Interviewer: The target is a 4-oxalocrotonate tautomerase family enzyme from Streptomyces: MPVITVNWWQGNDREARRELVSGITDVVTRVSGCPDDAVTVIVRDVDPGHWANGGRLADENRQPRSRR

The starting minibinder is: SLRLRFNQPGFSLDIEITPPESAVRRATRKAGSGAGRRRAVRLLEVRLGFQIALEFAAILRRVEKSPEDRESAKRMYRQIERERERALRAVQ

Computed backbone of the complex, before any changes:
């Protein structure tokens, strides 16, 4: 049974989220033949202040990243 | 089972897939050996997982409103394509 987890920065549109979960579910049912109620999609809204790459928080993007 | 992870600024996708038994049975129907069965199962997993990942990235490109976020979605799509090619080659 497929479980798909999506982490997405806050500000994502509810309609966009709906399209994403529906589209992923459709792909799984087409490819695997499983019923759509066997597909779990979890979308997490992530505060950029809780997301980091290379040791920098994403909400630090308001500042140049040239300095470590 | 198969687990795929893709990350770009602003997006992360984590897919965990165990194909349904009916799909496994269908994919392995013609396998004449244990190695052939394992290869068929792996191919099914790769096809399923990467198809989900490609659809995810395609949807993101359509729904993102900022140029920065659309570019991140495009980078993720390209990353997924490269990894898919490698994974398919490794199954062969």
């Amino acid at each position: 049974m497929p479980v798909i987890t999506v982490n997405w920065w806050q500000g994502n549109d509810r309609e966009a989220r709906r399209e994403l979960v529906s589209g992923i579910t459709d792909v799984v049912t087409r490819v695997s033949g499983c019923p759509d109620d066997a597909v779990t999609v979890i979308v997490r809204d992530v505060d950029p202040g809780h997301w980091a790459n290379g040791g920098r928080l994403a909400d630090e993007n308001r500042q140049p990243r040239s300095r470590r | 089972s198969l687990r795929l992870r893709f990350n770009q600024p602003g997006f992360s996708l984590d897919i965990e897939i165990t194909p349904p038994e009916s799909a496994v049975r269908r994919a392995t129907r013609k396998a004449g050996s244990g190695a052939g069965r394992r290869r068929a199962v792996r191919l099914l997993e790769v096809r399923l997982g990467f198809q989900i990942a490609l659809e995810f990235a395609a949807i993101l490109r359509r729904v993102e409103k900022s140029p920065e976020d659309r570019e991140s979605a495009k980078r993720m799509y390209r990353q997924i394509e490269r990894e898919r090619e490698r994974a398919l080659r490794a199954v062969q």

Designer: All the structures and outcomes here are computed predictions, untested by experiment.

Interviewer: Is the candidate with binder replacements F11N and L13F predicted to bind better than the start?

Designer: No, it is predicted comparable, so the start remains the incumbent. Binder F11 rests against target W8, whereas N11 only grazes target W9. Position 13 makes glancing contact either way. New contacts elsewhere, including a backbone hydrogen bond from binder D14 to target N7, may compensate.

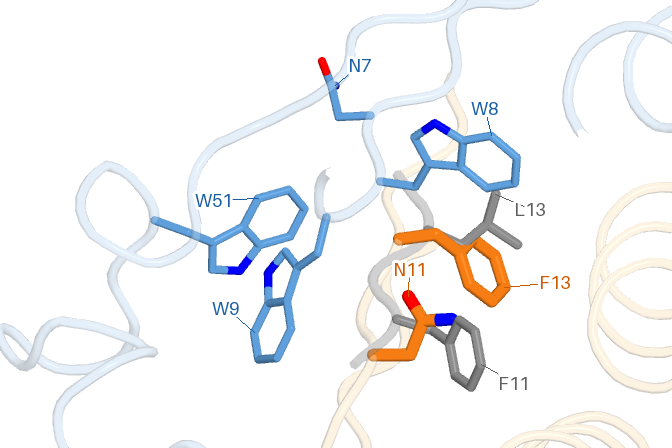
L13F and F11N near target N7, W8, W9 and W51, with the old binder overlaid on the new pose, old side chains gray, new ones orange and target residues blue. The close-ups each come from a single predicted structure, whose polar contacts are dashed; some don't hold up in repeat predictions, and the text doesn't count them.

Interviewer: Is the L13Q, V63L candidate stronger or weaker than the incumbent?

Designer: Weaker, by prediction. Binder position 63 touches target A16 as either residue, but glutamine at 13 gives up leucine's light contact with target I4, T5 and V6. A polar group may suit that spot poorly, though the pair leaves the cause open.

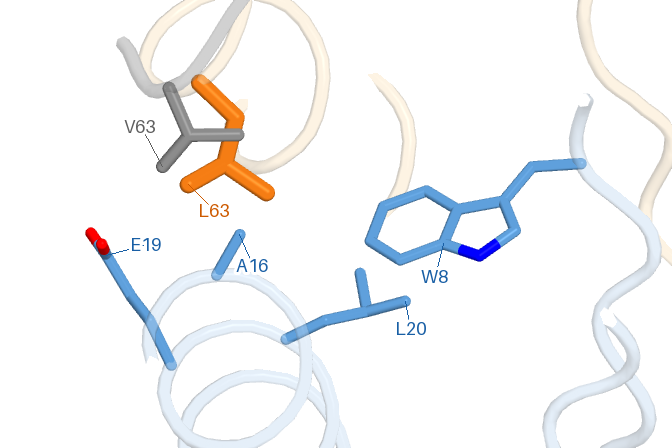
V63L beside target W8, A16, E19 and L20.

Interviewer: Is I52F a gain or a loss for binding?

Designer: A predicted loss. From the binder's second helix, I52 reaches target I4, I24 and V28, while phenylalanine rests only on V27. Binder F56 also loses target V6 and L20. The ring seems too bulky for this hydrophobic patch, and a new salt bridge from binder E55 to target R30 doesn't rescue it.

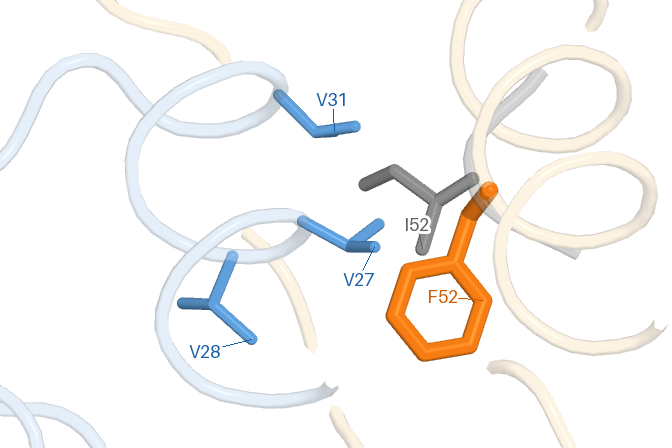
I52F near target V27, V28 and V31, with the old binder overlaid on the new pose.

Interviewer: After R26T and Q51M, how well does it bind?

Designer: About as well as before, the predictions say, so neither is kept. Threonine drops binder R26's faint contact with target S32. Methionine at 51 lies against target V27 and V31 just as glutamine does, so a more hydrophobic side chain apparently adds little.

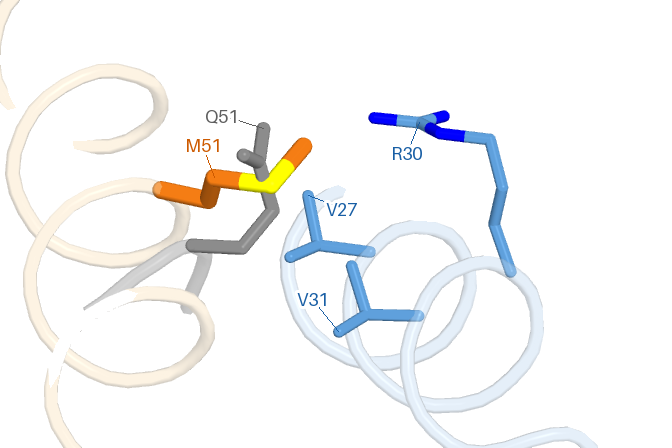
Q51M beside target V27, R30 and V31.

Interviewer: Categorise L48Y with L60F: affinity-enhancing, affinity-reducing or affinity-neutral.

Designer: Affinity-reducing, as modelled. In the incumbent, binder L48 meets target V28 and V31, and binder L60 meets target W8. The candidate cannot be placed reliably on the target, so its contacts are unknown. Either larger ring might crowd the helix's binding face.

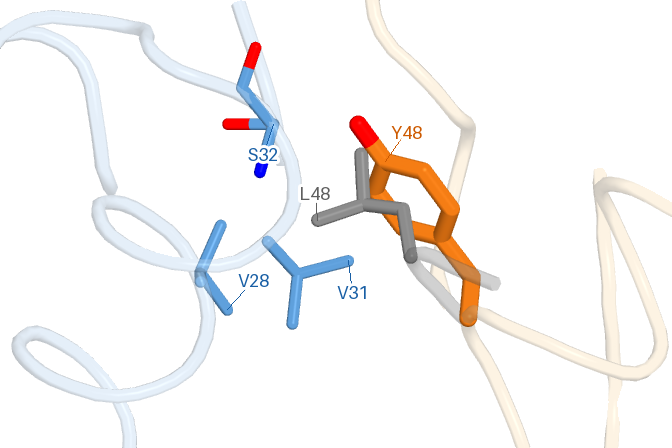
L48Y with target V28, V31 and S32.

Interviewer: Is the L13H, I15W candidate predicted to be the better binder?

Designer: No, predicted worse. Both sit on the binder's second strand, where I15 lies against target I4 and L13 brushes the same target strand. Again the bound arrangement is uncertain. Tryptophan may be too large, or histidine too polar, but I cannot separate them.

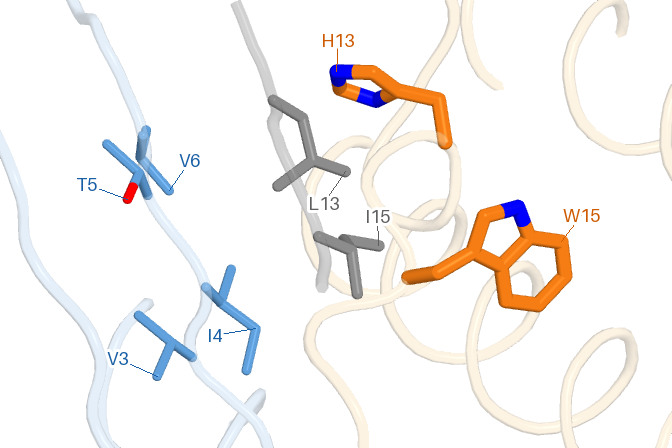
I15W and L13H near target V3, I4, T5 and V6, with the candidate overlaid on the earlier design's pose.

Interviewer: Do D14H and E16W make a stronger or weaker binder?

Designer: Neither; it is predicted on par with the incumbent, which stays. Binder positions 14 and 16 keep their backbone hydrogen bonds to target T5 and V3, respectively. Strands pair through the main chain, which probably explains why such different side chains are tolerated.

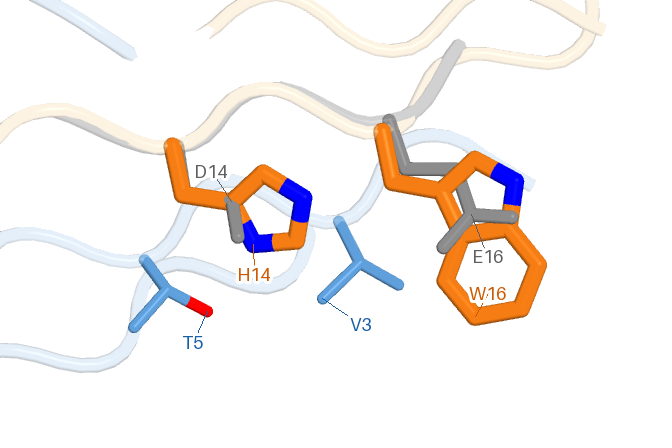
D14H and E16W beside target V3 and T5.

Interviewer: In your view, is F11P a gain or a loss?

Designer: Seemingly a wash in the predictions, so it isn't kept. Proline gives up the ring's contact with target W8 and only skims W9. Much as with asparagine, the binder appears to manage without phenylalanine here.

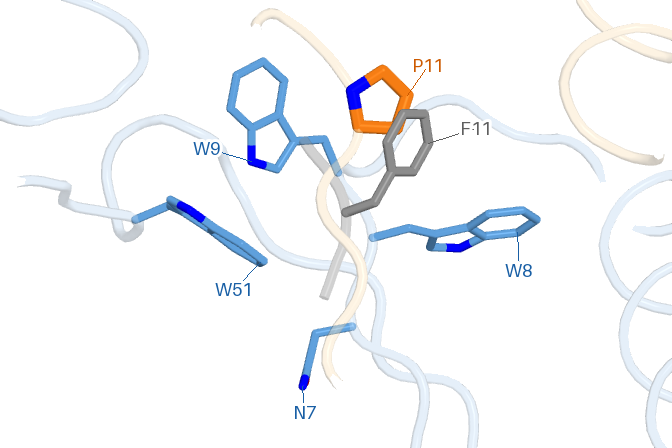
F11P near target N7, W8, W9 and W51.

Interviewer: How well does it bind after L48I and V63E?

Designer: It is expected to bind less well. Isoleucine at 48 keeps target V31 but loses V28, and glutamate at 63 lets go of target A16. Binder F56 also parts from target V6. Thinner hydrophobic packing is a plausible cause, and either replacement could be responsible.

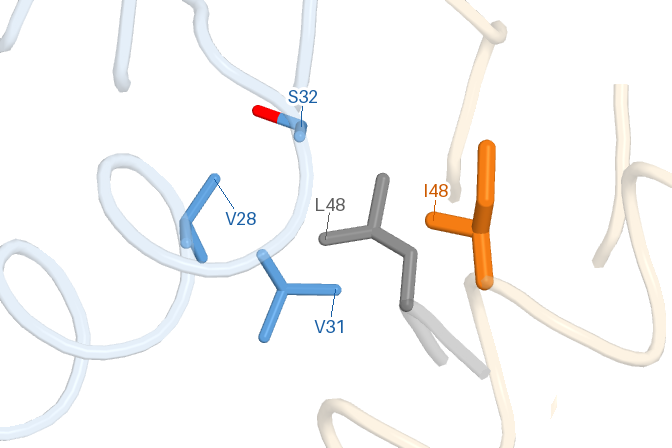
L48I beside target V28, V31 and S32.

Interviewer: How would you categorise F11L with I17F for affinity?

Designer: Predicted affinity-enhancing by a large margin, and this becomes the incumbent. Binder I17 only grazes target P2, whereas F17 sits against P2 and S32. Leucine at 11 trades firm contact with target W8 for light touches on V6, N7, W8 and W51.

The helix's contacts shift too: binder I52 gains target V31, binder L60 gains target L20, and binder E55 forms a salt bridge with target R30, while binder Q51, I59 and V63 lose some packing. The ring at 17 may fill space that isoleucine cannot, but the credit belongs to the pair.

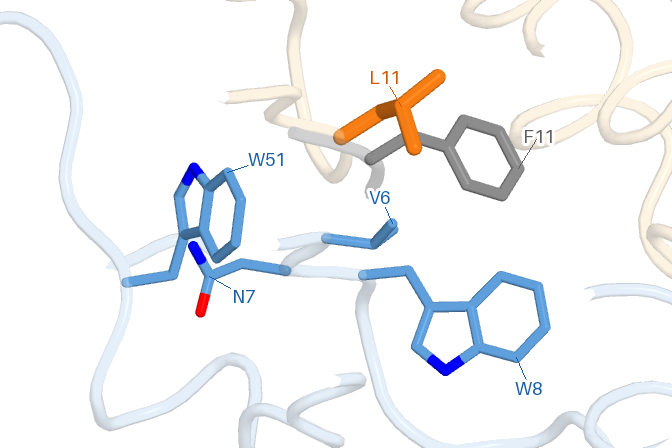
F11L near target V6, N7, W8 and W51.

Interviewer: Is the F17R, K65A candidate predicted to bind better?

Designer: No, predicted far worse. Arginine at 17 keeps target P2 but loses S32, while binder position 65 retains its backbone hydrogen bond to target N12. I suspect the exchange of a nonpolar ring for a flexible, charged chain, although K65A may contribute.

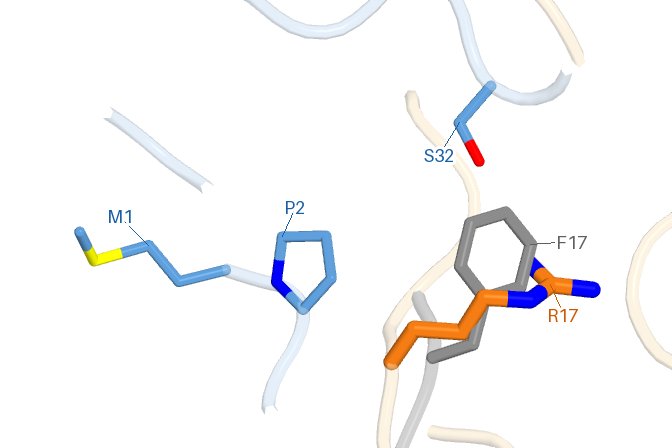
F17R beside target M1, P2 and S32.

Interviewer: With P9S and L60E, is binding stronger or weaker?

Designer: Weaker, as computed. The binder's loop position 9 makes only slight contact either way. Binder L60 touches target W8 and L20, but glutamate keeps only W8, and the salt bridge to target R30 disappears. A charge beside those hydrophobic residues is plausibly costly, despite some packing regained nearby.

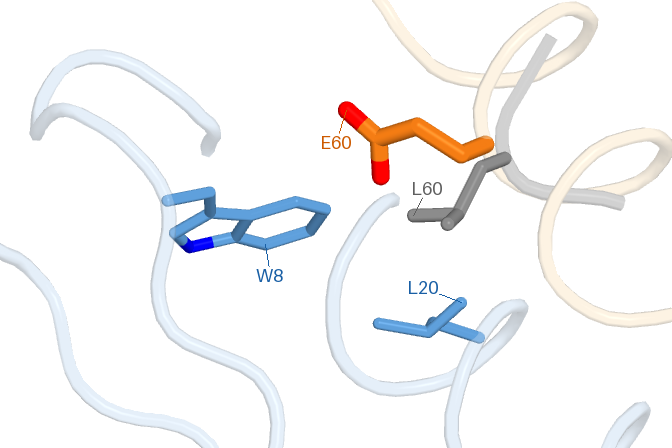
L60E beside target W8 and L20.

Interviewer: Are L48Q and E64T together a gain or a loss?

Designer: A predicted gain, and both are carried forward. Binder L48 touches target V31; glutamine keeps that contact, adds target S32 and hydrogen-bonds to V31's backbone. Binder position 64 rests on target W8 before and after. An amide may suit the end of this target helix, where backbone carbonyls can be available, but removing the charge at 64 could also matter.

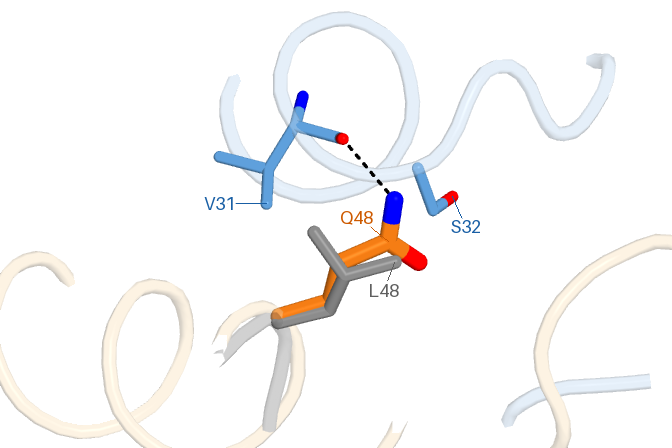
L48Q beside target V31 and S32.

Interviewer: After E16L and Q48H, how well does it bind?

Designer: Probably about as well as before, by prediction, so the incumbent stays. Leucine at 16 preserves the backbone pairing with target V3. Histidine at 48 still touches target V31 but loses the hydrogen bond and target S32. That cautions against treating glutamine's hydrogen bond as essential.

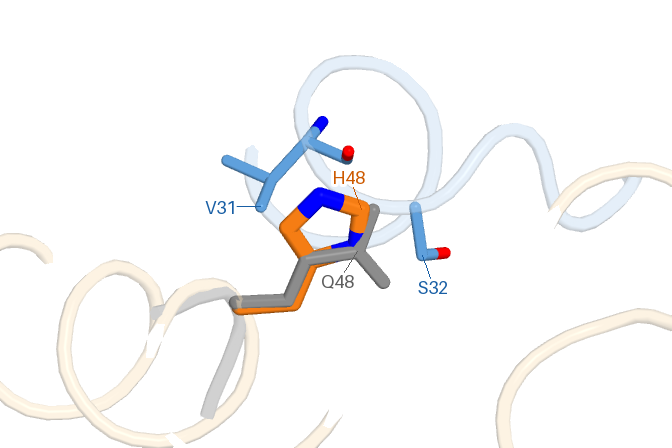
Q48H beside target V31 and S32.

Interviewer: Is G10N affinity-enhancing, affinity-reducing or affinity-neutral?

Designer: Affinity-neutral, as modelled, so glycine stays. In this binder loop, G10 makes a backbone hydrogen bond with target W9, whereas asparagine leans against that residue instead. The backbone of binder P9 gains hydrogen bonds to target W51 and N53, so the exchanges may cancel.

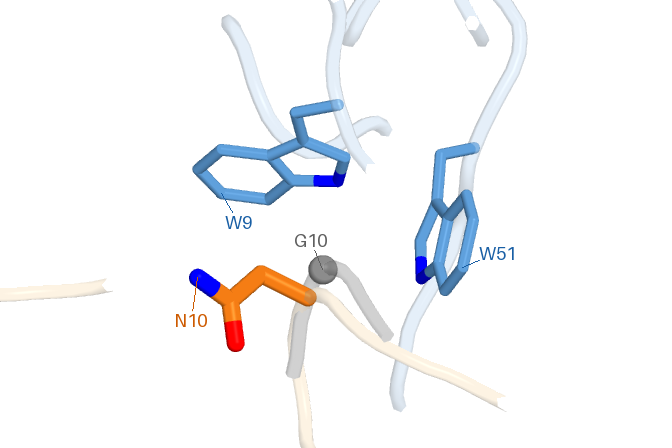
G10N near target W9 and W51.

Interviewer: Is the F56I candidate predicted to be the better binder?

Designer: Yes, predicted better, and it becomes the incumbent. Binder F56 contacts target I4, V6, L20 and I24. Isoleucine keeps just I4 and I24, while binder I52 gains target V27. The contacts alone don't explain the improvement; perhaps a smaller hydrophobic side chain lets the helix settle more comfortably.

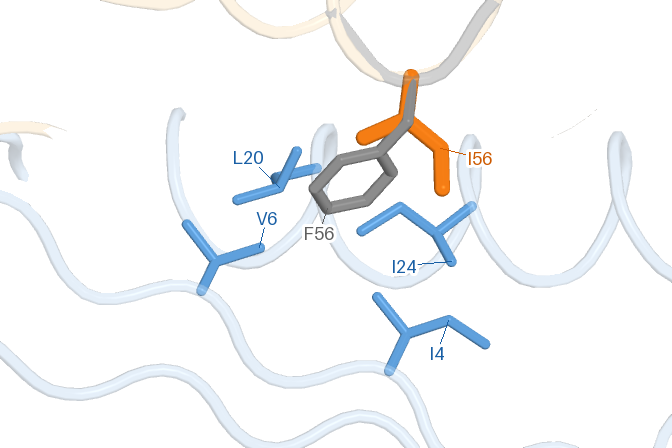
F56I beside target I4, V6, L20 and I24.

Interviewer: Is the I59E candidate stronger or weaker than the incumbent?

Designer: Neither; it is predicted about on par, and isn't kept. Binder I59 covers target L20 and G23, and glutamate retains only G23. Binder V63 picks up target L20, possibly compensating, while binder K65 loses its hydrogen bond to target N12.

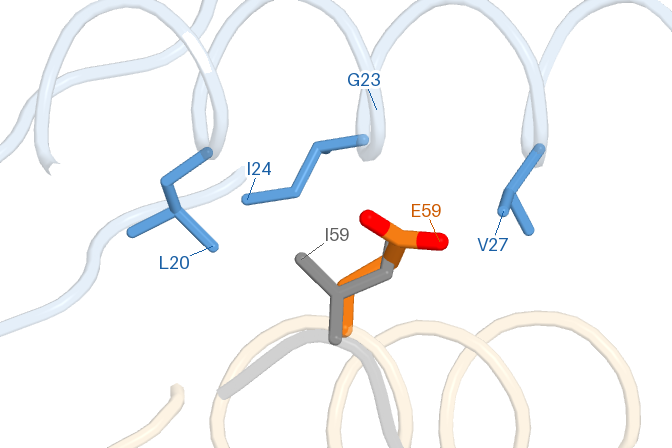
I59E near target L20, G23, I24 and V27.

Interviewer: Which design ranks best overall?

Designer: The one carrying F11L, I17F, L48Q, F56I and E64T, which is predicted to bind far better than the start, with a confidently modelled interface: SLRLRFNQPGLSLDIEFTPPESAVRRATRKAGSGAGRRRAVRLLEVRQGFQIALEIAAILRRVTKSPEDRESAKRMYRQIERERERALRAVQ

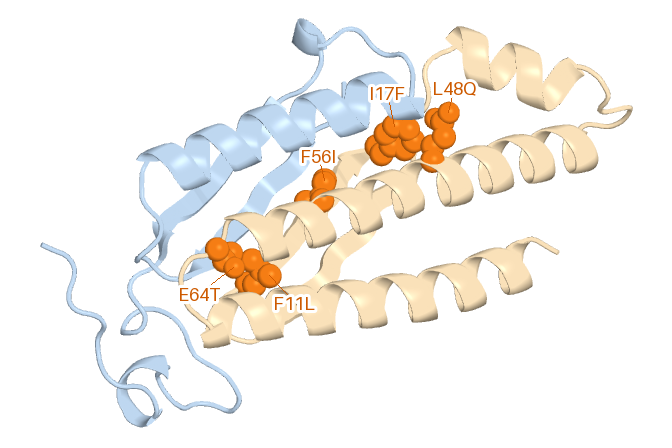
The whole final complex, with the target pale blue, the binder pale orange and side chains that differ from the start as orange spheres.

Interviewer: What does this target want from a binder?

Designer: The predictions favor a paired strand beside a largely hydrophobic helix face. Binder G10, S12, D14 and E16 bond backbone to backbone with target W9, N7, T5 and V3, and the side chains at 14 and 16 have latitude. Binder I15 covers target I4. Phenylalanine at 17, against target P2 and S32, is favored together with leucine at 11.

On the helix, they favor medium-sized aliphatic residues: binder I52 against target V27, V28 and V31, binder I56 against target I4 and I24, and binder L60 against target W8 and L20. Polar residues suit the edges, with binder Q48 at target V31, binder E55 pairing with target R30, and binder T64 beside target W8.

They disfavor phenylalanine at binder position 52 and prefer isoleucine to it at 56. With less certainty, because these replacements come in pairs, they also argue against arginine at 17, glutamate or phenylalanine at 60, tryptophan at 15, polar residues at 13, tyrosine or isoleucine at 48, and leucine or glutamate at 63.